Mutating a nanobody against an ArsR/SmtB family transcription factor

The surface covered by this nanobody centered on one helix of its target, an ArsR/SmtB family transcription factor from Alphaproteobacteria. It combined a hydrophobic patch with acidic and basic side chains and extended onto neighboring strands and a loop. All structures here were predicted, and computation rather than experiment decided whether each mutation strengthened, weakened or maintained binding.

Target sequence: MMSPESMDAVFQALASATRREMLDIVRNDPGLSVGAVAQRFDVSRVAVMRHLSVLEEAGLIISDKRGRTRHLYMNAVPIQMIHDRWSSEYSGLWAGRMLDIKHLAEQRRAREGRDDEAETDAQKTGEPS

Starting nanobody: QVQLVETGGGLVQAGGSLRLSCAASGNTFGIHIMGWYRQAPGKQRELVAAITRLGLTDYADSVQGRFTISRDNAKNAVYLQMNSLTPEDTAVYFCNALKGRNRGGRYTDNYWGQGTQVTVSS

Structure prediction before any mutation:
Amino acid sequence: MMSPESMDAVFQALASATRREMLDIVRNDPGLSVGAVAQRFDVSRVAVMRHLSVLEEAGLIISDKRGRTRHLYMNAVPIQMIHDRWSSEYSGLWAGRMLDIKHLAEQRRAREGRDDEAETDAQKTGEPS
Amino acid sequence: QVQLVETGGGLVQAGGSLRLSCAASGNTFGIHIMGWYRQAPGKQRELVAAITRLGLTDYADSVQGRFTISRDNAKNAVYLQMNSLTPEDTAVYFCNALKGRNRGGRYTDNYWGQGTQVTVSS
Repeated sequence: MMSPESMDAVFQALASATRREMLDIVRNDPGLSVGAVAQRFDVSRVAVMRHLSVLEEAGLIISDKRGRTRHLYMNAVPIQMIHDRWSSEYSGLWAGRMLDIKHLAEQRRAREGRDDEAETDAQKTGEPS
Repeated sequence: QVQLVETGGGLVQAGGSLRLSCAASGNTFGIHIMGWYRQAPGKQRELVAAITRLGLTDYADSVQGRFTISRDNAKNAVYLQMNSLTPEDTAVYFCNALKGRNRGGRYTDNYWGQGTQVTVSS
């Protein structure tokens, strides 16, 4: 479930051809550093950082620290949630898919254990922004 | 609107360490990126390190592995831990903040501190 503010951030982030291209680059070559992404654009490192900041705030890019550098990955979940919201066929399919997921989870428990999915608690902070 | 105050500069021997601090005050809502730049005599100001509100960092190649930028959003502060200093790190270090003025991000405001001198003796 996505808040109106989070949804607005995703639309604002995607409303830039440059940022969409950055997403394509990171999706096609996961694990790039900020410097490596910046080499693909004819703009300053700070301009690249500003664009990445918008994508990061929207949840569309996540970074993972490995050693002394951060590596970038695309997160498509916010886009998927937006898509899911406005498909009337999907509203019915979503309900059916939740039932299918429940059935699959029950079958998996009957045969063996299951992997837990990572849960984010990003909205847990008390600081408004 | 936004005031930036740097502390922590000074004289240090090569191989030594310093920690720079910068606190932002005033209308600090909307500060997206904070960072450090430096300027040596006769050279252009260059980016040293930058950090976003959510922790994405970028470093100049010359300081990668030796410097660490961090940020405390509750205090509106940014820090630069400088290790393994060499005389080539001698410069005035400036704190920088990028603040958004409106939706869409077309207009951003740059704020600069007064600078703090870092001198690394051989």

Residues are numbered sequentially along each chain, not by an antibody scheme. In the starting model, the binder's I33, in CDR1, lay against target M49, R50 and S53. CDR2 supplied most other contacts: T52 hydrogen-bonded to target E56, R53 and D58 formed salt bridges with target E57 and R45 respectively, and L56 nestled among target V34, M49, L52, R70 and L72. Each variant was made from, and compared with, the best design so far, called the parent. Mutations always refer to the binder.

1. T108L, in CDR3, was inferior by the score. The threonine had only grazed target R50, and with leucine the complex could not be modelled reliably. The longer side chain may have fitted poorly, but there were no dependable contacts to confirm this.

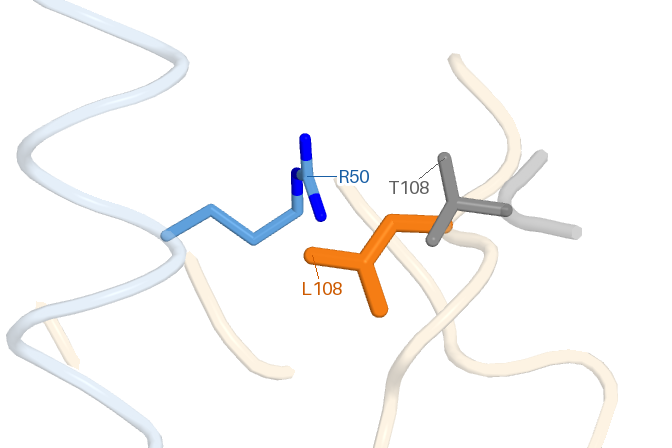
T108L laid onto the parent's pose near target R50, with the old side chain gray, the new one orange and target residues blue. Throughout, dashed lines are the polar contacts of just the one model drawn; some don't hold up in repeat predictions, and the text doesn't count them.

2. G104E, also in CDR3, scored level with the parent. Glycine had brushed target Q12, and glutamate brushed both Q12 and R19. An acid can pair with arginine, but no salt bridge appeared, and the starting design remained the parent.

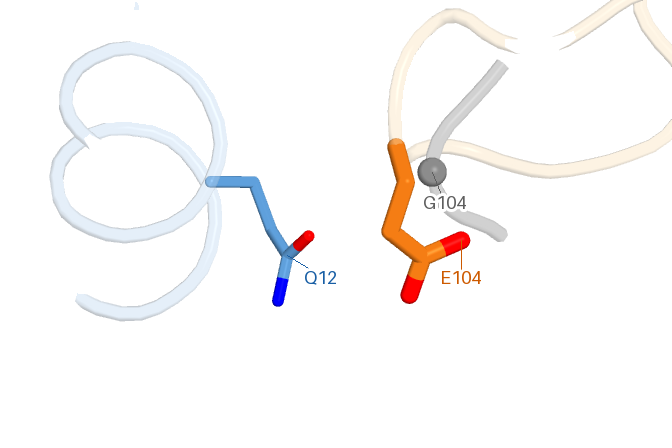
G104E beside target Q12.

3. D58E, in CDR2, gave an inferior score. Aspartate had rested against target V34 and M49 while pairing with R45, whereas the glutamate variant had no trustworthy binding mode. Since the charge was unchanged, the extra methylene was the likely difficulty.

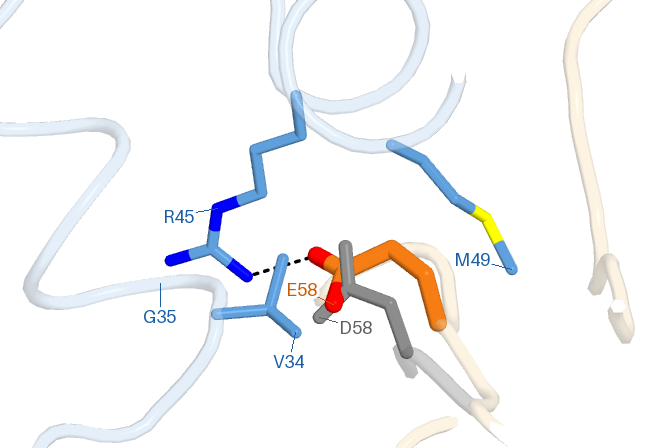
D58E with target V34, G35, R45 and M49.

4. L54K, in CDR2, was inferior to the parent by the score. Leucine had lain against target E56 and E57. Lysine might seem a natural partner for these acids, yet the variant's placement on the target was uncertain, leaving the loss without a structural explanation.

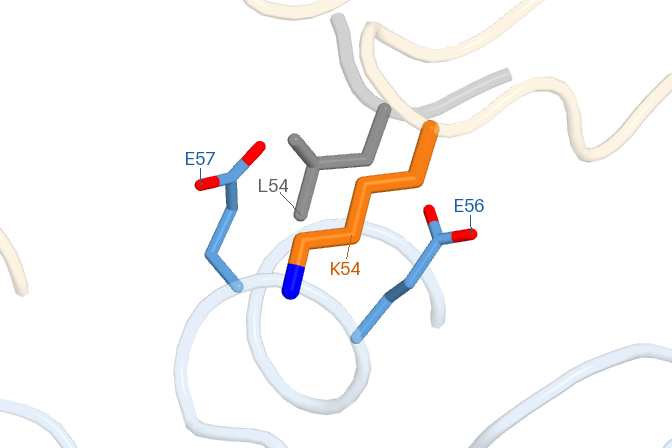
L54K near target E56 and E57.

5. G100F, in CDR3, was far superior by the score. Glycine had made no consistent contact, while phenylalanine settled against target R50 and V54. Its ring probably helped by covering the valine and the nonpolar stem of the arginine. Elsewhere, binder H32 met target E57, binder R103 reached target A9, and binder T68 hydrogen-bonded to target R68. This variant became the parent.

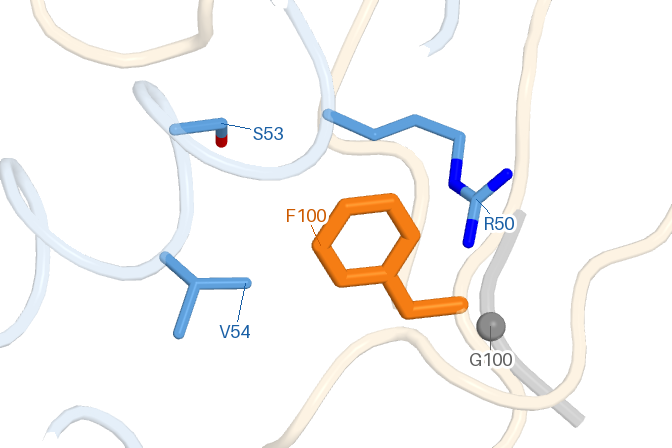
G100F with target R50, S53 and V54.

6. L54M, in CDR2, left the score about the same. Methionine kept leucine's contact with target E56 but not with E57, and binder T68 lost its hydrogen bond to target R68. A flexible hydrophobic residue of similar size seemed an adequate substitute, but it was not adopted.

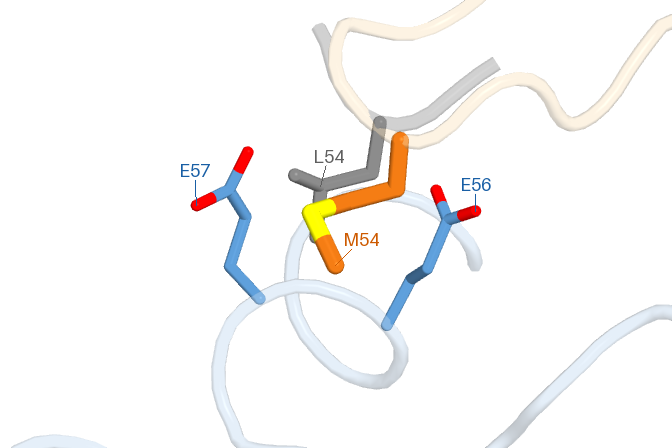
L54M beside target E56 and E57.

7. L54F, at the same position, proved inferior by the score. Phenylalanine touched target E56 and E57 just as leucine had. Binder T68 lost its hydrogen bond, but that had also happened with methionine at no cost, so the contacts did not explain the result. Taken together, the substitutions suggested a preference for an uncharged, nonaromatic side chain.

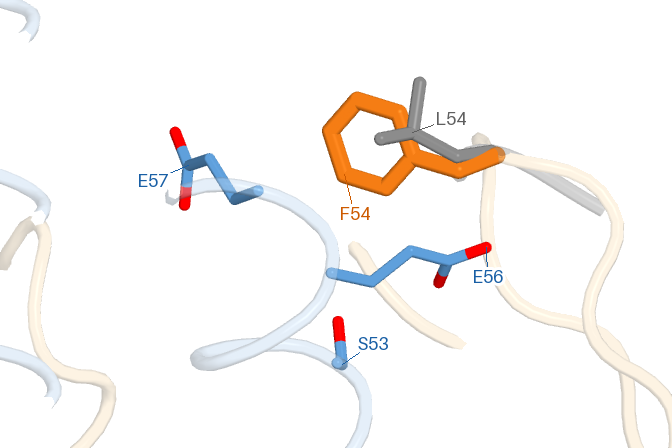
L54F with target S53, E56 and E57.

8. G55A, in CDR2, was comparable to the parent by the score. Both residues hydrogen-bonded to target R70 through the binder's backbone. That interaction needs no particular side chain, which may be why an added methyl group made little difference. Glycine was retained.

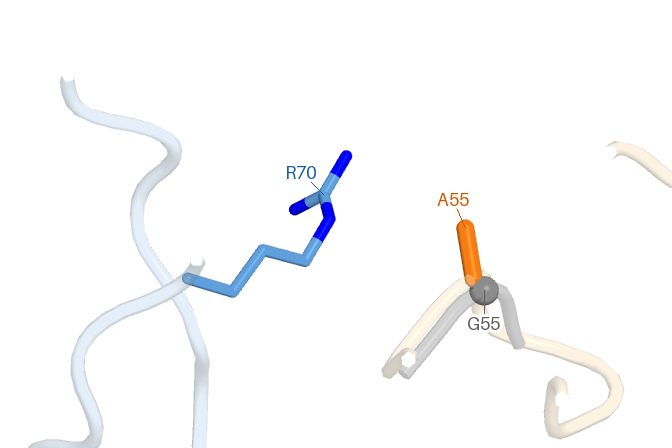
G55A beside target R70.

9. L98V, in CDR3, produced no real change in the score. Leucine had leaned on target R50, and the shorter valine made no persistent contact. This particular contact therefore seemed to contribute little, although leucine stayed in the parent.

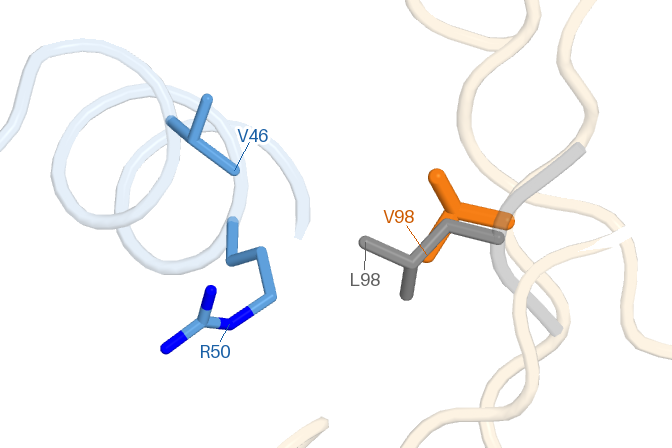
L98V near target V46 and R50.

10. R103P, in CDR3, roughly tied with the parent. Arginine had lain along target A9 and Q12, whereas proline only skimmed Q12 and V54, and the hydrogen bond from binder T68 disappeared. Neither the length nor the charge of arginine appeared essential here. The parent was unchanged.

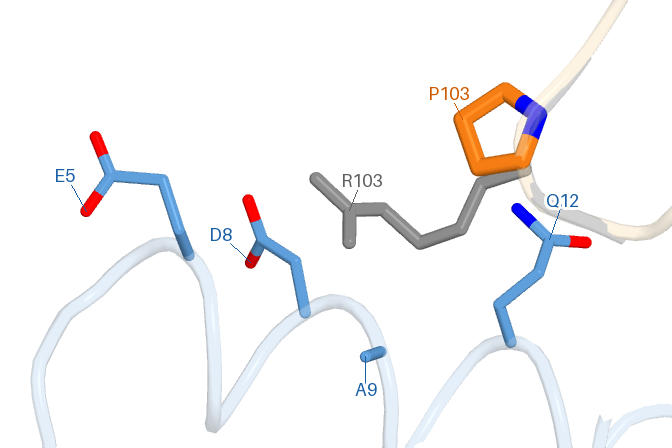
R103P with target E5, D8, A9 and Q12.

11. G55Y, in CDR2, was neither superior nor inferior by the score. The backbone hydrogen bond to target R70 survived, as it had with alanine, and the ring found no additional partner. The position apparently had room for bulk but gained nothing from it, so glycine stayed.

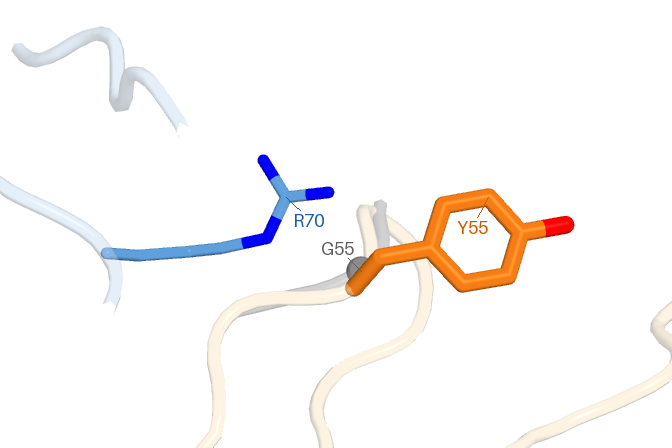
G55Y beside target R70.

12. D58E, now made in the parent carrying G100F, was again inferior by the score. Glutamate kept the salt bridge to target R45 and the contact with M49, but lay against R45 in place of V34. Binder L47 gained contact with target V46, the Y59 backbone and D61 of the binder engaged target R45, and binder T68 lost its hydrogen bond. The added contacts did not compensate, suggesting that the shorter aspartate fitted better beside target V34.

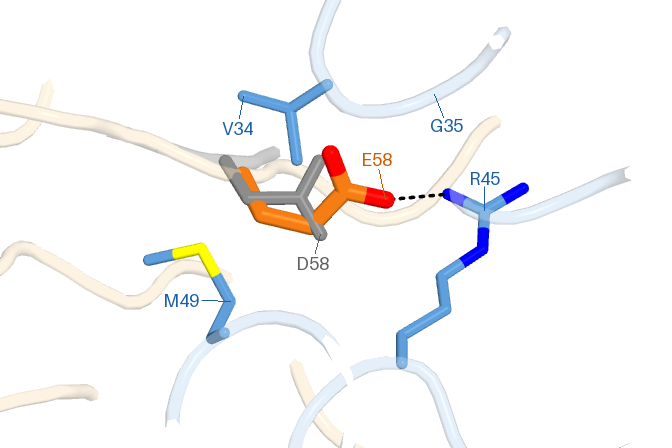
D58E with target V34, G35, R45 and M49.

13. R53A, in CDR2, scored as inferior to the parent. Arginine had formed a salt bridge with target E57, and alanine had no lasting contact with the target. Binder T68 also lost its hydrogen bond, but since that loss had been tolerated elsewhere, the missing charge pair was the likelier cause.

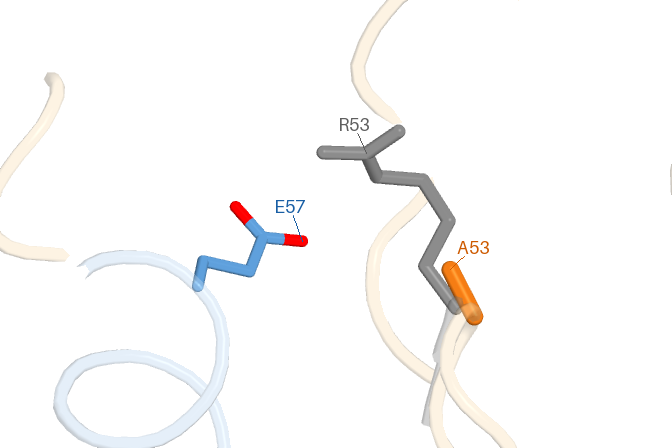
R53A near target E57.

14. T108V, in CDR3, was superior by the score. Where threonine had scarcely reached target R50, valine sat firmly against it. The backbone of binder R106 also hydrogen-bonded to that arginine, while binder F100 lost contact with target V54. Valine keeps threonine's branched shape but replaces its hydroxyl with a methyl, plausibly a better match for the arginine's stem. The earlier leucine result, though from a different parent, suggested that compactness mattered too. T108V was carried forward.

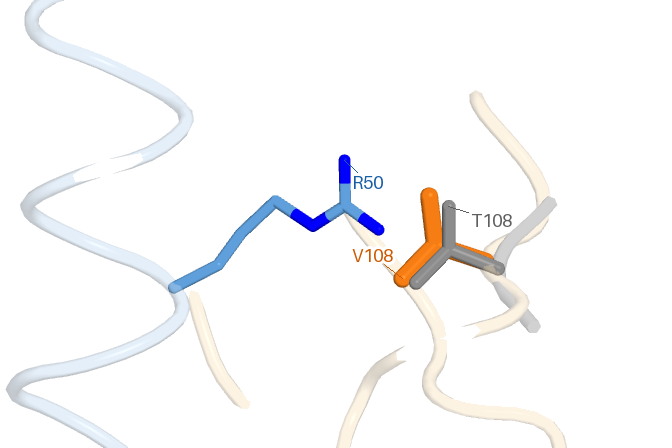
T108V beside target R50.

15. I33V, in CDR1, came out inferior by the score. Isoleucine had pressed against target M49, R50 and S53, but valine made only glancing contact with M49 and S53. Binder F100 shifted from target S53 to V54, binder L98 lost target R50, and binder R103 lost target Q12. Removing a single carbon seemed to loosen the center of the interface and disturb CDR3 as well.

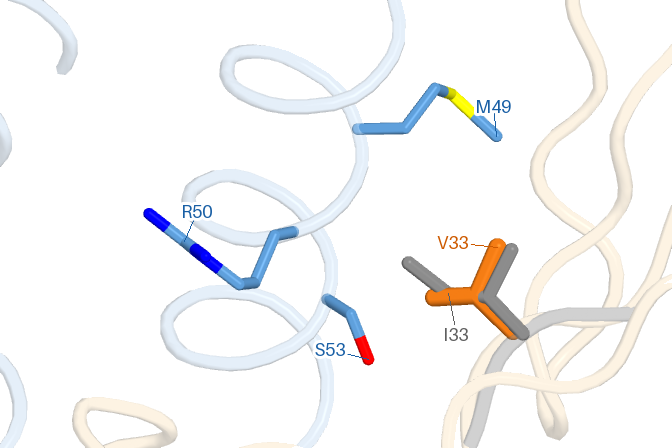
I33V with target M49, R50 and S53.

16. T57D, in CDR2, was superior to the parent by the score. Threonine had been in marginal contact with target V34, M49 and R70, whereas aspartate formed salt bridges with target K65 and R70. Matching this basic patch was the probable benefit. Binder L56 traded target V34 for M49 and E56, and binder L47 met target V46. Binder H32 lost a hydrogen bond to target E57, and binder F100 left target R50. This variant became the parent.

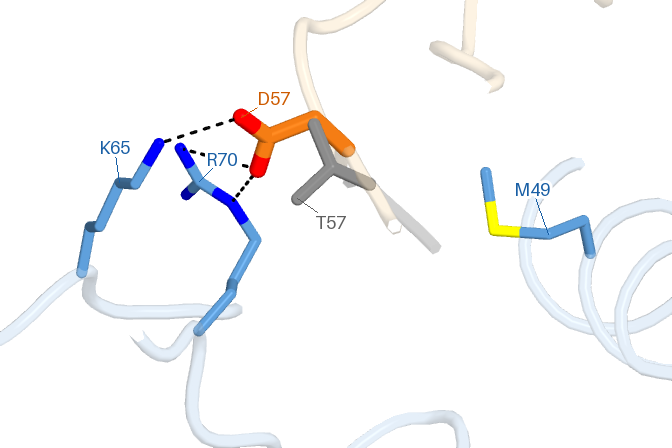
T57D with target M49, K65 and R70.

17. H32F, in CDR1, matched the parent's score fairly closely. Either ring rested against target E57, so histidine's polar nitrogens seemed dispensable in this parent. Histidine was kept.

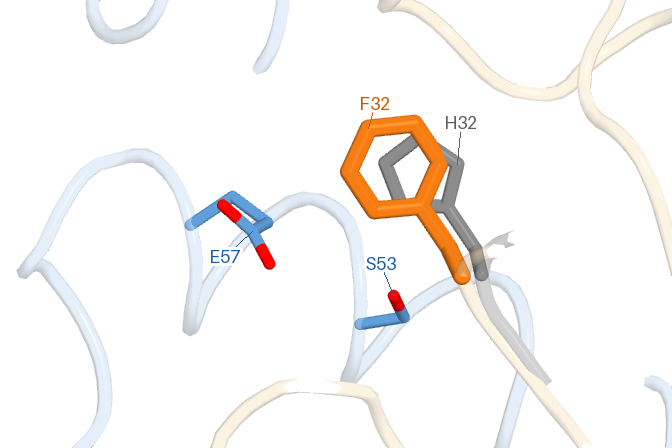
H32F with target S53 and E57.

The best design overall carried T57D/G100F/T108V. It was far superior to the start by the score, and its interface was predicted with confidence.

Final nanobody: QVQLVETGGGLVQAGGSLRLSCAASGNTFGIHIMGWYRQAPGKQRELVAAITRLGLDDYADSVQGRFTISRDNAKNAVYLQMNSLTPEDTAVYFCNALKFRNRGGRYVDNYWGQGTQVTVSS

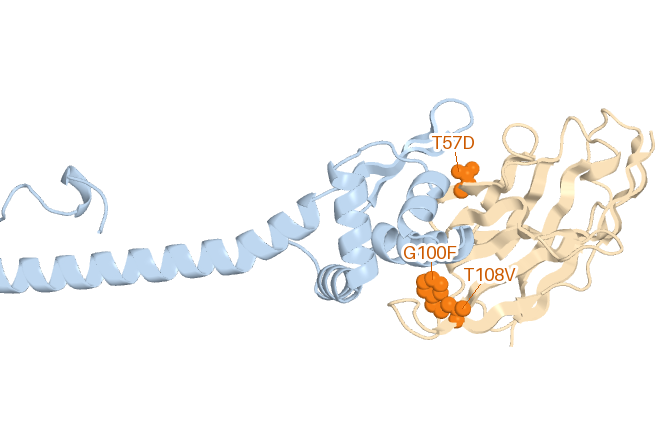
The final complex, with the target pale blue, the binder pale orange and the side chains that differ from the start shown as orange spheres.

For this target, the predictions favored nonpolar packing along the central helix, flanked by matched charges. Binder I33 needed its full length against target M49, R50 and S53, and a compact hydrophobic valine at binder position 108 suited target R50. Phenylalanine at binder position 100 gave the largest predicted gain, although it had no steady contact in the final model, so its lasting role was uncertain. Binder T52 and L56 remained prominent at the interface but were never varied.

Among the charges, the models favored binder R53 opposite target E57, binder D57 opposite target K65 and R70, and binder D58 opposite target R45. Binder position 54 accepted leucine or methionine, and positions 32, 55, 98, 103 and 104 tolerated the substitutions tried. The predictions argued against shortening binder I33 or R53, lengthening D58 to glutamate, placing lysine or phenylalanine at 54, and using leucine at 108.